A protein surface that mixes greasy side chains with charged and polar ones poses an awkward chemical problem. A binder has to cover the hydrocarbon, but every polar group it buries along the way gives up water and needs another partner. The site here, a mostly helical face of a PqqD family protein, is such a surface, and the binder is a 79-residue miniprotein.

Target sequence: MKYTKEQIEEWKRKHGDLFEITVEGKGCILHRPTRQDLSYVSVLKDPIKMSETMLNQLWVVGDEEIKTDDSLFLAAIQKMQEVLEVKEAEIKKL

Starting design: NRKAMIMNKILISLFFLEVFFEKYDRLQKELKDAEESGKLGGGEKERKIKETKDKIKKLTKIIIESLEKLKRLIKEYNN

The two are predicted to dock like this:
Amino acid sequence: MKYTKEQIEEWKRKHGDLFEITVEGKGCILHRPTRQDLSYVSVLKDPIKMSETMLNQLWVVGDEEIKTDDSLFLAAIQKMQEVLEVKEAEIKKL
Amino acid sequence: NRKAMIMNKILISLFFLEVFFEKYDRLQKELKDAEESGKLGGGEKERKIKETKDKIKKLTKIIIESLEKLKRLIKEYNN
């Protein structure tokens, strides 16, 4: 693993849930979008610009080539859609 | 509920397919421009054409995978 357990825990404290994406040997860590992140991106009209901005908003750490190389970027945002998917809510009485 | 969650995934999938198709269109225009350029030397022209074709090939794979995911989601939604 590229990162120490202490770094991961610090990022979890700052950002909440984290997700690791790997593409052709490159990697990055994204955090779960907040409502503020979603609102910020939602004012953009160009779908490509929206996906670029969302990747930047969620970015914690990673190989910067993922942001600049077209094929790494497209593969990364393909996986990023799973980070955006809404979780099912559940209620349990204790 | 379960149908609402599946619909959310379908909408997200459709949004990213729009991104991929738009990028596909831009790459096709870049390829056409490179093939028709009179300004580039043969070696530089050939390199640009190859690079753009390689990008289109990778994106096509992503589009196919994304369409297959969308098909599975639609089947799941209708069950």
């Amino acid at each position: 693993m590229k990162y120490t357990k202490e770094q991961i825990e610090e990022w979890k404290r700052k950002h909440g849930d984290l997700f690791e994406i790997t593409v052709e040997g490159k990697g990055c860590i994204l955090h779960r979008p907040t409502r503020q992140d979603l609102s910020y991106v939602s004012v953009l009209k160009d779908p490509i610009k929206m996906s670029e901005t969302m990747l930047n908003q969620l970015w914690v750490v990673g190989d910067e080539e993922i942001k600049t190389d077209d094929s790494l970027f497209l593969a990364a945002i393909q996986k990023m859609q799973e980070v955006l998917e809404v979780k099912e809510a559940e209620i349990k009485k204790l | 509920n379960r149908k609402a969650m599946i619909m959310n995934k379908i909408l997200i999938s459709l949004f990213f397919l729009e991104v991929f198709f738009e990028k596909y269109d831009r790459l096709q225009k870049e390829l056409k421009d490179a093939e028709e350029s009179g300004k580039l030397g043969g070696g530089e022209k050939e390199r640009k054409i190859k690079e753009t074709k390689d990008k289109i090939k990778k994106l096509t794979k992503i589009i196919i995978e994304s369409l297959e995911k969308l098909k599975r989601l639609i089947k799941e939604y209708n069950n």

All the structures and outcomes below come from a computer model, so they are plausible predictions that no experiment has checked.

At the start, the binder's first helix runs along the target from the loop around Val86 to Pro47 and Ile48. Its second helix lies alongside, reaching target residues from Asp70 to Glu85. Each mutant carries one or two swaps in the binder and is compared with the working design, meaning the best one so far.

What happens with I12V in the first helix and E65K in the second?

Prediction: a large loss. Binder Ile12 packs against the target's Gln81, Leu84 and Glu85, while binder Glu65 hydrogen-bonds to target Gln78. Valine is a carbon short and lysine reverses the charge. The model cannot place this mutant with confidence, and either swap could be responsible.

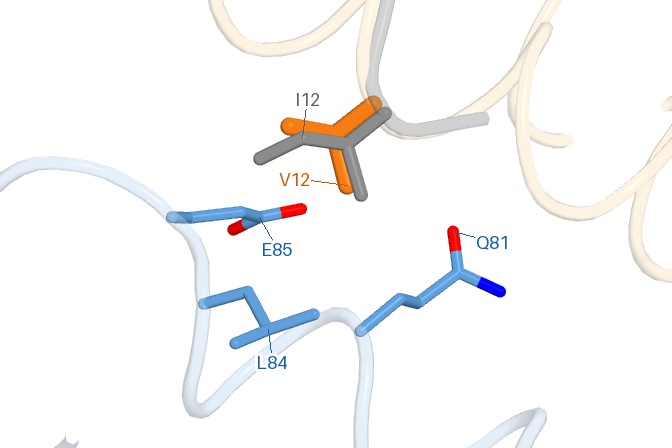
I12V beside target Gln81, Leu84 and Glu85, with the old side chain in gray, the new one in orange and target residues in blue. In every panel, a dashed line is a polar contact in that particular model; the description keeps to bonds found in a majority of the models.

How does the pair M5K and I62Q fare?

Prediction: another large loss, again without a reliable docked position. Binder Met5 normally lies on the target's Val86, Lys87 and Glu88, and binder Ile62 on Leu74, Ala75 and Gln78. Making both greasy side chains polar probably removes useful packing, though their effects cannot be separated.

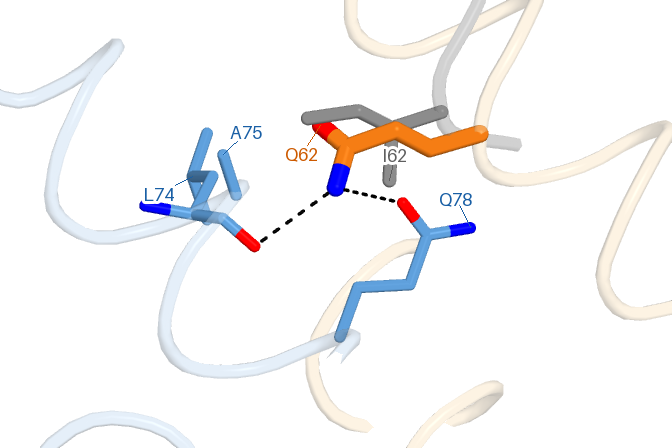
I62Q with target Leu74, Ala75 and Gln78.

What does I12H do by itself?

Prediction: the loss is large, and the model finds no convincing way to seat the binder. This time position 12 alone is responsible. A flat, polar histidine is presumably a poor substitute for branched hydrocarbon against target Leu84 and its neighbors.

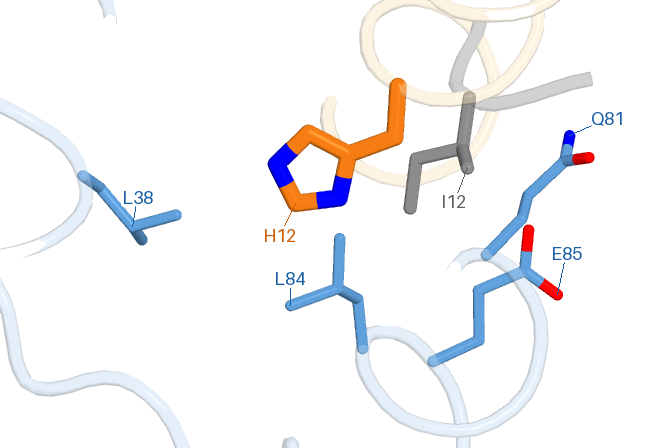
I12H among target Leu38, Gln81, Leu84 and Glu85.

What comes of combining F16Y with K55Q?

Prediction: a loss. Like the phenylalanine it replaces, binder Tyr16 touches target Ile77, Gln81 and Leu84, but it misses Met80. On the second helix, glutamine gives up the salt bridge from binder Lys55 to target Asp70. The cost could come from a hydroxyl in greasy surroundings, the missing charge pair, or both.

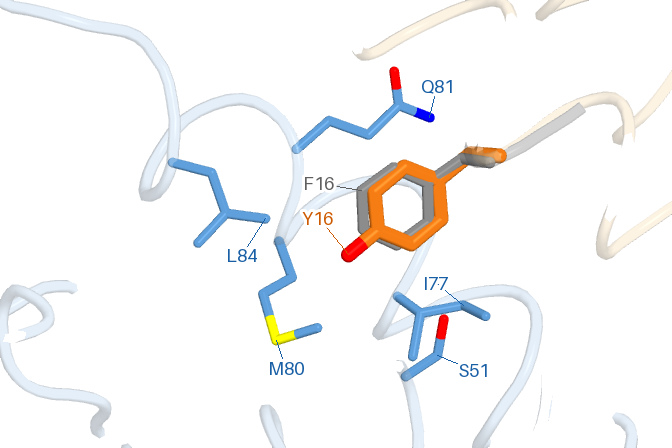
F16Y with target Ser51, Ile77, Met80, Gln81 and Leu84.

How about K58R and E65N, both in the second helix?

Prediction: this pair brings a large loss. Binder Lys58 only grazes target Glu24 and Ser71, and arginine settles against Ser71. The shorter Asn65 hardly reaches target Gln78, so that hydrogen bond goes. Its absence is a plausible cause, although the arginine may contribute.

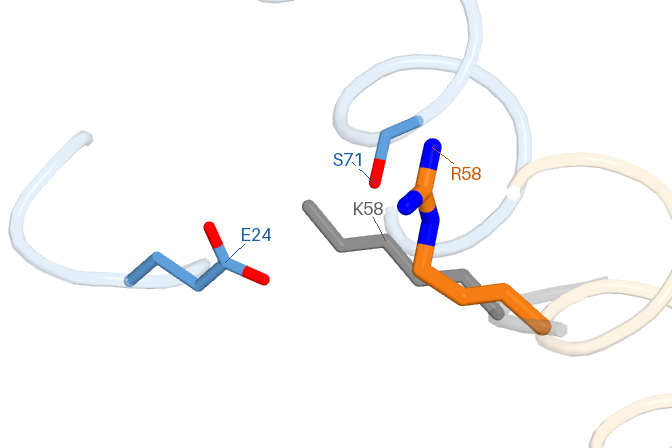
K58R near target Glu24 and Ser71.

What is the effect of K23Y, in the first helix?

Prediction: a gain, and this mutant becomes the working design. Binder Lys23 forms a salt bridge with target Asp70 and touches Leu74. Tyrosine keeps both partners, now hydrogen-bonding to Asp70, and adds packing on Ile48 and Phe73. Binder Leu59 also comes to rest on target Leu74, while binder Arg26 loses its salt bridge to target Asp46. Covering hydrophobic surface seems to be worth more here than those charge pairs.

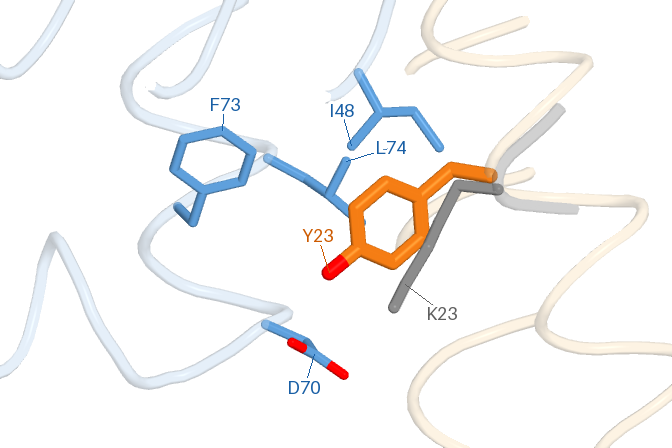
K23Y amid target Ile48, Asp70, Phe73 and Leu74.

And if that tyrosine becomes leucine, Y23L?

Prediction: a large loss. Leucine holds on to target Ile48 but loses Asp70, Phe73 and Leu74. Binder Arg26 regains target Asp46 and binder Lys58 hydrogen-bonds to target Ser71, without making up the difference. Greasiness alone is apparently not enough: lysine and tyrosine both offer reach and a polar tip, and leucine has neither.

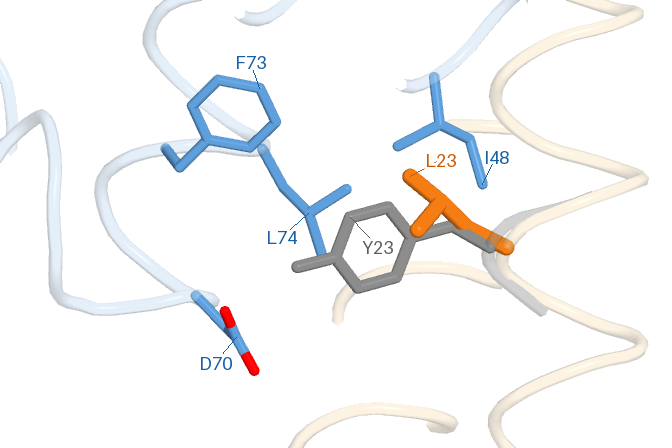
Y23L with target Ile48, Asp70, Phe73 and Leu74.

What does an added hydroxyl do in F15Y?

Prediction: it produces a loss. Binder Phe15 rests on the target's Pro47 and Met50, whereas tyrosine retains only Met50. The ring may shift to accommodate its polar group, uncovering the proline.

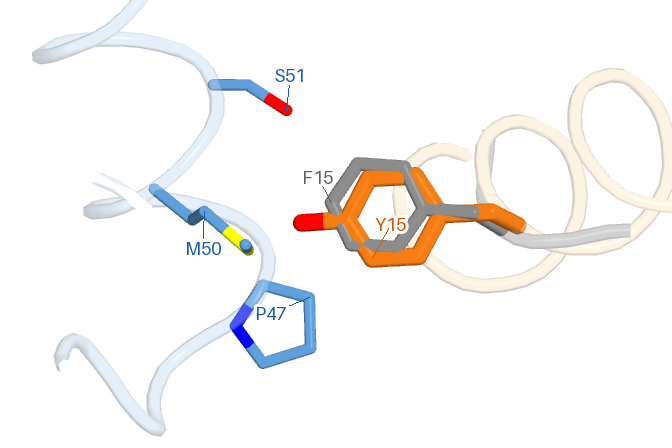
F15Y next to target Pro47, Met50 and Ser51.

Where do E18R and F20M take the design?

Prediction: to a large loss. Binder position 18 touches target Pro47 as either glutamate or arginine. Binder Phe20, however, spans target Leu74, Ile77 and Gln78, and methionine keeps only Gln78. Binder Val19 picks up Ile77, but the second helix loses contacts with target Asp70 and Glu24. The missing ring is the likelier culprit, though the swaps are not tested separately.

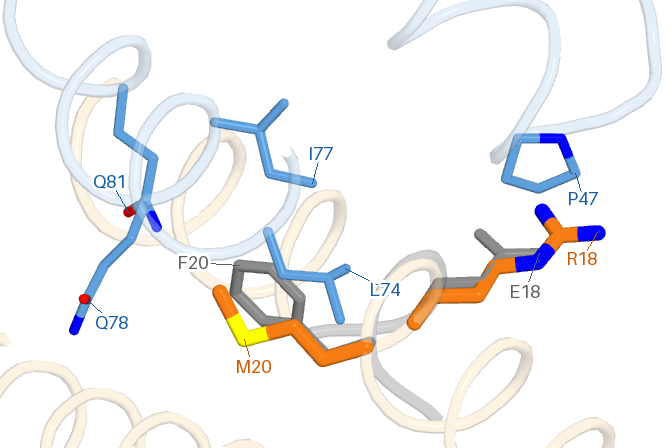
F20M and E18R with target Pro47, Leu74, Ile77, Gln78 and Gln81.

What follows from D33E, farther along the first helix?

Prediction: essentially no change. Neither acid makes lasting contact with the target, so an extra methylene has little to act on. The working design keeps Asp33.

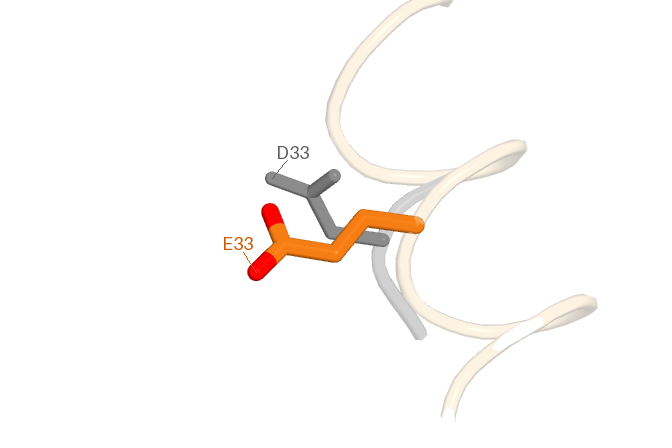
D33E, with no target residue near enough to draw.

How does the second helix respond to L59Y?

Prediction: with a large loss. Tyrosine preserves the leucine's contact with target Leu74, and also packs on Ser71 and hydrogen-bonds to its backbone. But binder Lys55 lets go of target Asp70, and binder Val19 of target Ile48. The bigger side chain may push the surrounding interface out of register, costing more than its new bond is worth.

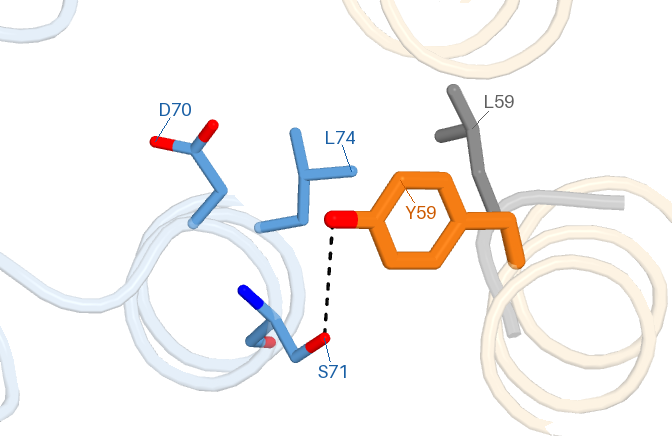
L59Y beside target Asp70, Ser71 and Leu74.

What about R26F together with K69H?

Prediction: the result is a large loss. Binder Arg26 only brushes target Ile48 by now, and phenylalanine finds no steady partner. Binder Lys69 trades its salt bridge with target Glu85 for a histidine hydrogen bond. Losing that charge pair could matter, but these modest contact changes do not fully explain the size of the drop.

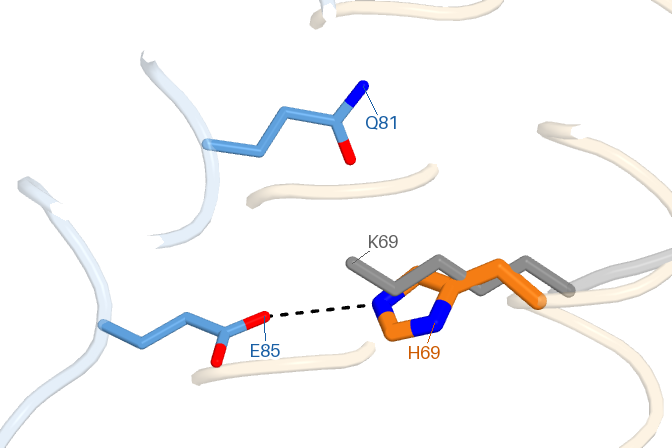
K69H with target Gln81 and Glu85.

What happens when K9E is paired with F20R?

Prediction: a large loss, with no trustworthy arrangement of the complex. Binder Lys9 lies against target Glu85, so glutamate would put like charges together. Arginine at binder position 20 would bring a charge onto target Leu74 and Ile77. Either could be enough to disrupt docking.

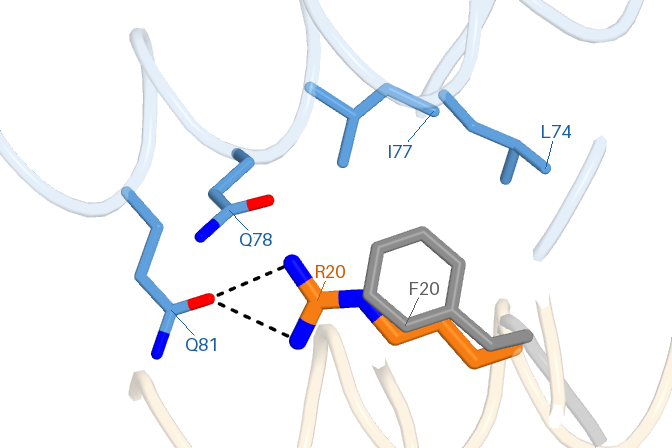
F20R facing target Leu74, Ile77, Gln78 and Gln81.

How do E18V and E22L, a helical turn apart, perform?

Prediction: a gain, and both swaps join the working design. Binder Glu22 packs on target Pro47 and Ile48 but sits close to the like-charged Asp46. Leucine keeps the packing without that charge. Val18 only skims target Pro47, less contact than the glutamate makes. Relieved repulsion and a better match to a greasy patch are likely reasons, with the credit belonging to the pair.

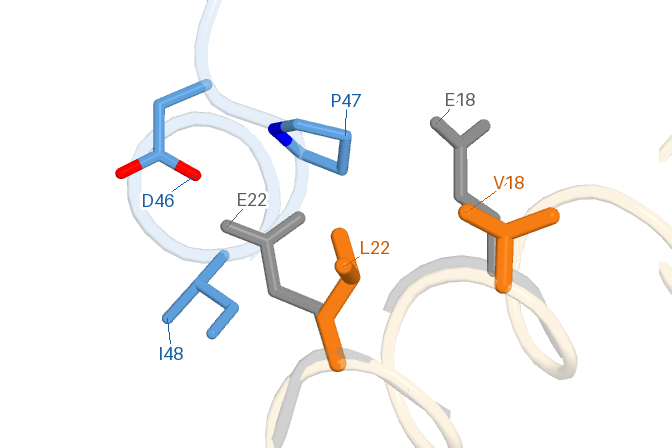
E22L and E18V near target Asp46, Pro47 and Ile48.

What does L27F do?

Prediction: it delivers a gain and is carried forward. Binder Leu27 has no stable hold on the target, while phenylalanine reaches Asp70 and Leu74, probably extending the buried surface. The helix adjusts too: Val18 settles on target Pro47, Val19 trades target Ile48 for Ser51, and Tyr23 hydrogen-bonds to target Glu52. Binder Asn8 loses its hydrogen bond to the backbone of target Val86.

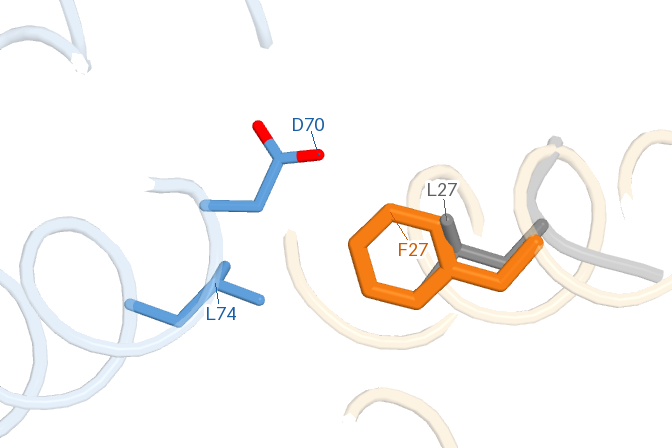
L27F with target Asp70 and Leu74.

What is the outcome of K9H?

Prediction: neither gain nor loss to speak of. Histidine lies on target Glu85 as lysine does and adds a hydrogen bond to the Val86 backbone. That bond may merely replace one with water. Lys9 stays in the working design.

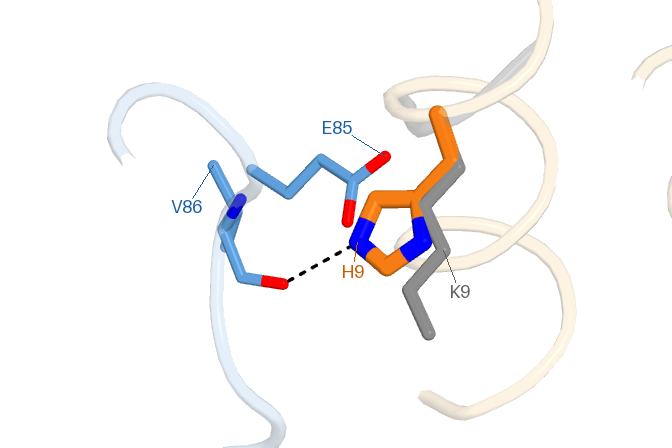
K9H beside target Glu85 and Val86.

And S66T, in the second helix?

Prediction: the design stays about level. Binder Ser66 is at the fringe of target Gln78 and Gln81, and threonine just brushes Gln81. The added methyl seems to find little to cover, and the swap is not kept.

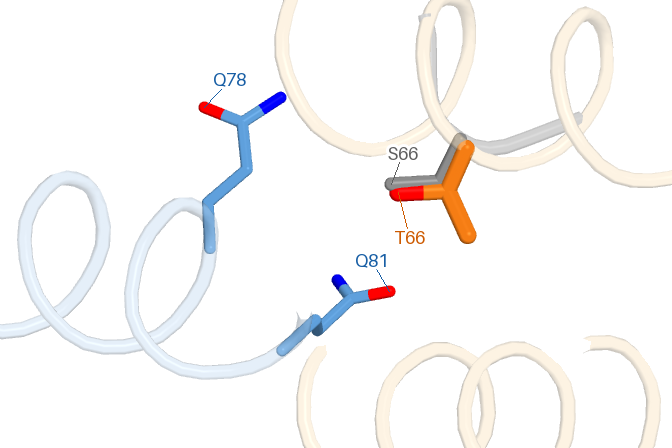
S66T near target Gln78 and Gln81.

What happens with valine at position 27, F27V?

Prediction: a large loss. Valine cannot reach target Asp70 or Leu74, and the links from binder Val19 to target Ser51 and binder Tyr23 to target Glu52 vanish as well. Since leucine also falls short here, the ring's reach appears to be what counts.

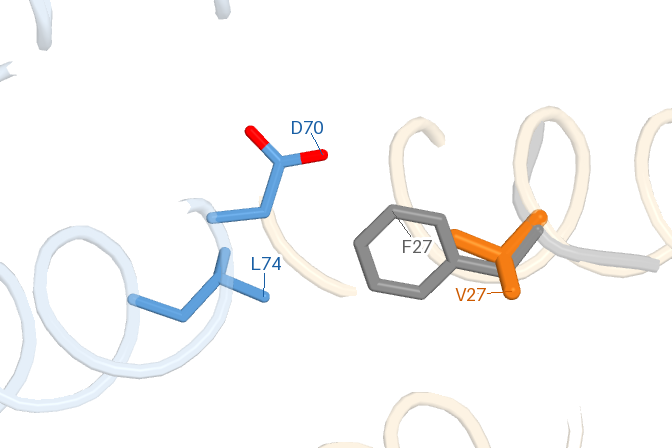
F27V with target Asp70 and Leu74.

The best design overall is therefore the one carrying E18V, E22L, K23Y and L27F. It represents a large predicted gain over the start, and its interface is modelled with confidence.

Final design: NRKAMIMNKILISLFFLVVFFLYYDRFQKELKDAEESGKLGGGEKERKIKETKDKIKKLTKIIIESLEKLKRLIKEYNN

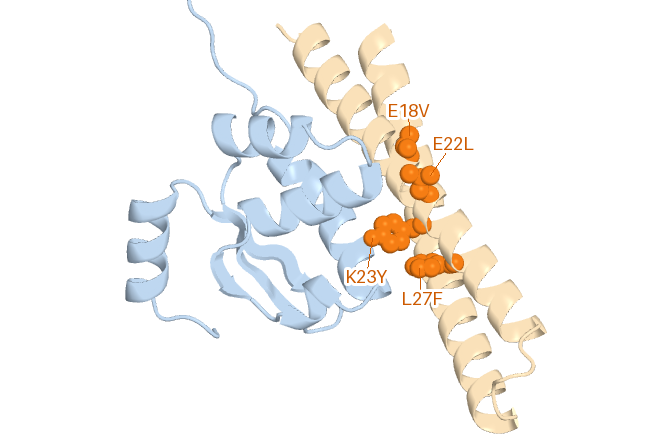
The final complex, with the target in pale blue, the binder in pale orange and the side chains that differ from the start as orange spheres.

For this target, the predictions favor a long hydrophobic stripe on the binder's first helix. Isoleucine at 12 and phenylalanine at 15 suit target Leu84 and the Pro47–Met50 patch, respectively. Met5, Phe16 and Phe20 continue the stripe, and Ile62 backs it from the second helix, though the evidence for these comes only from paired swaps. Around target Pro47 and Ile48, valine and leucine at 18 and 22 are together preferred to glutamates.

Near target Asp70, Phe73 and Leu74, the model favors aromatic reach: tyrosine at binder position 23, with a hydroxyl that can find an acid, and phenylalanine at 27. Position 59 does better with leucine than with tyrosine. The polar pairings of binder Lys55 with target Asp70, Glu65 with Gln78 and Lys69 with Glu85 look worth keeping, although none is tested alone.

The predictions argue against polar groups on the greasy positions, smaller side chains at 23 and 27, and an acid next to target Asp46. They also give little reason to chase an extra hydrogen bond, especially when it comes at the expense of packing already in place.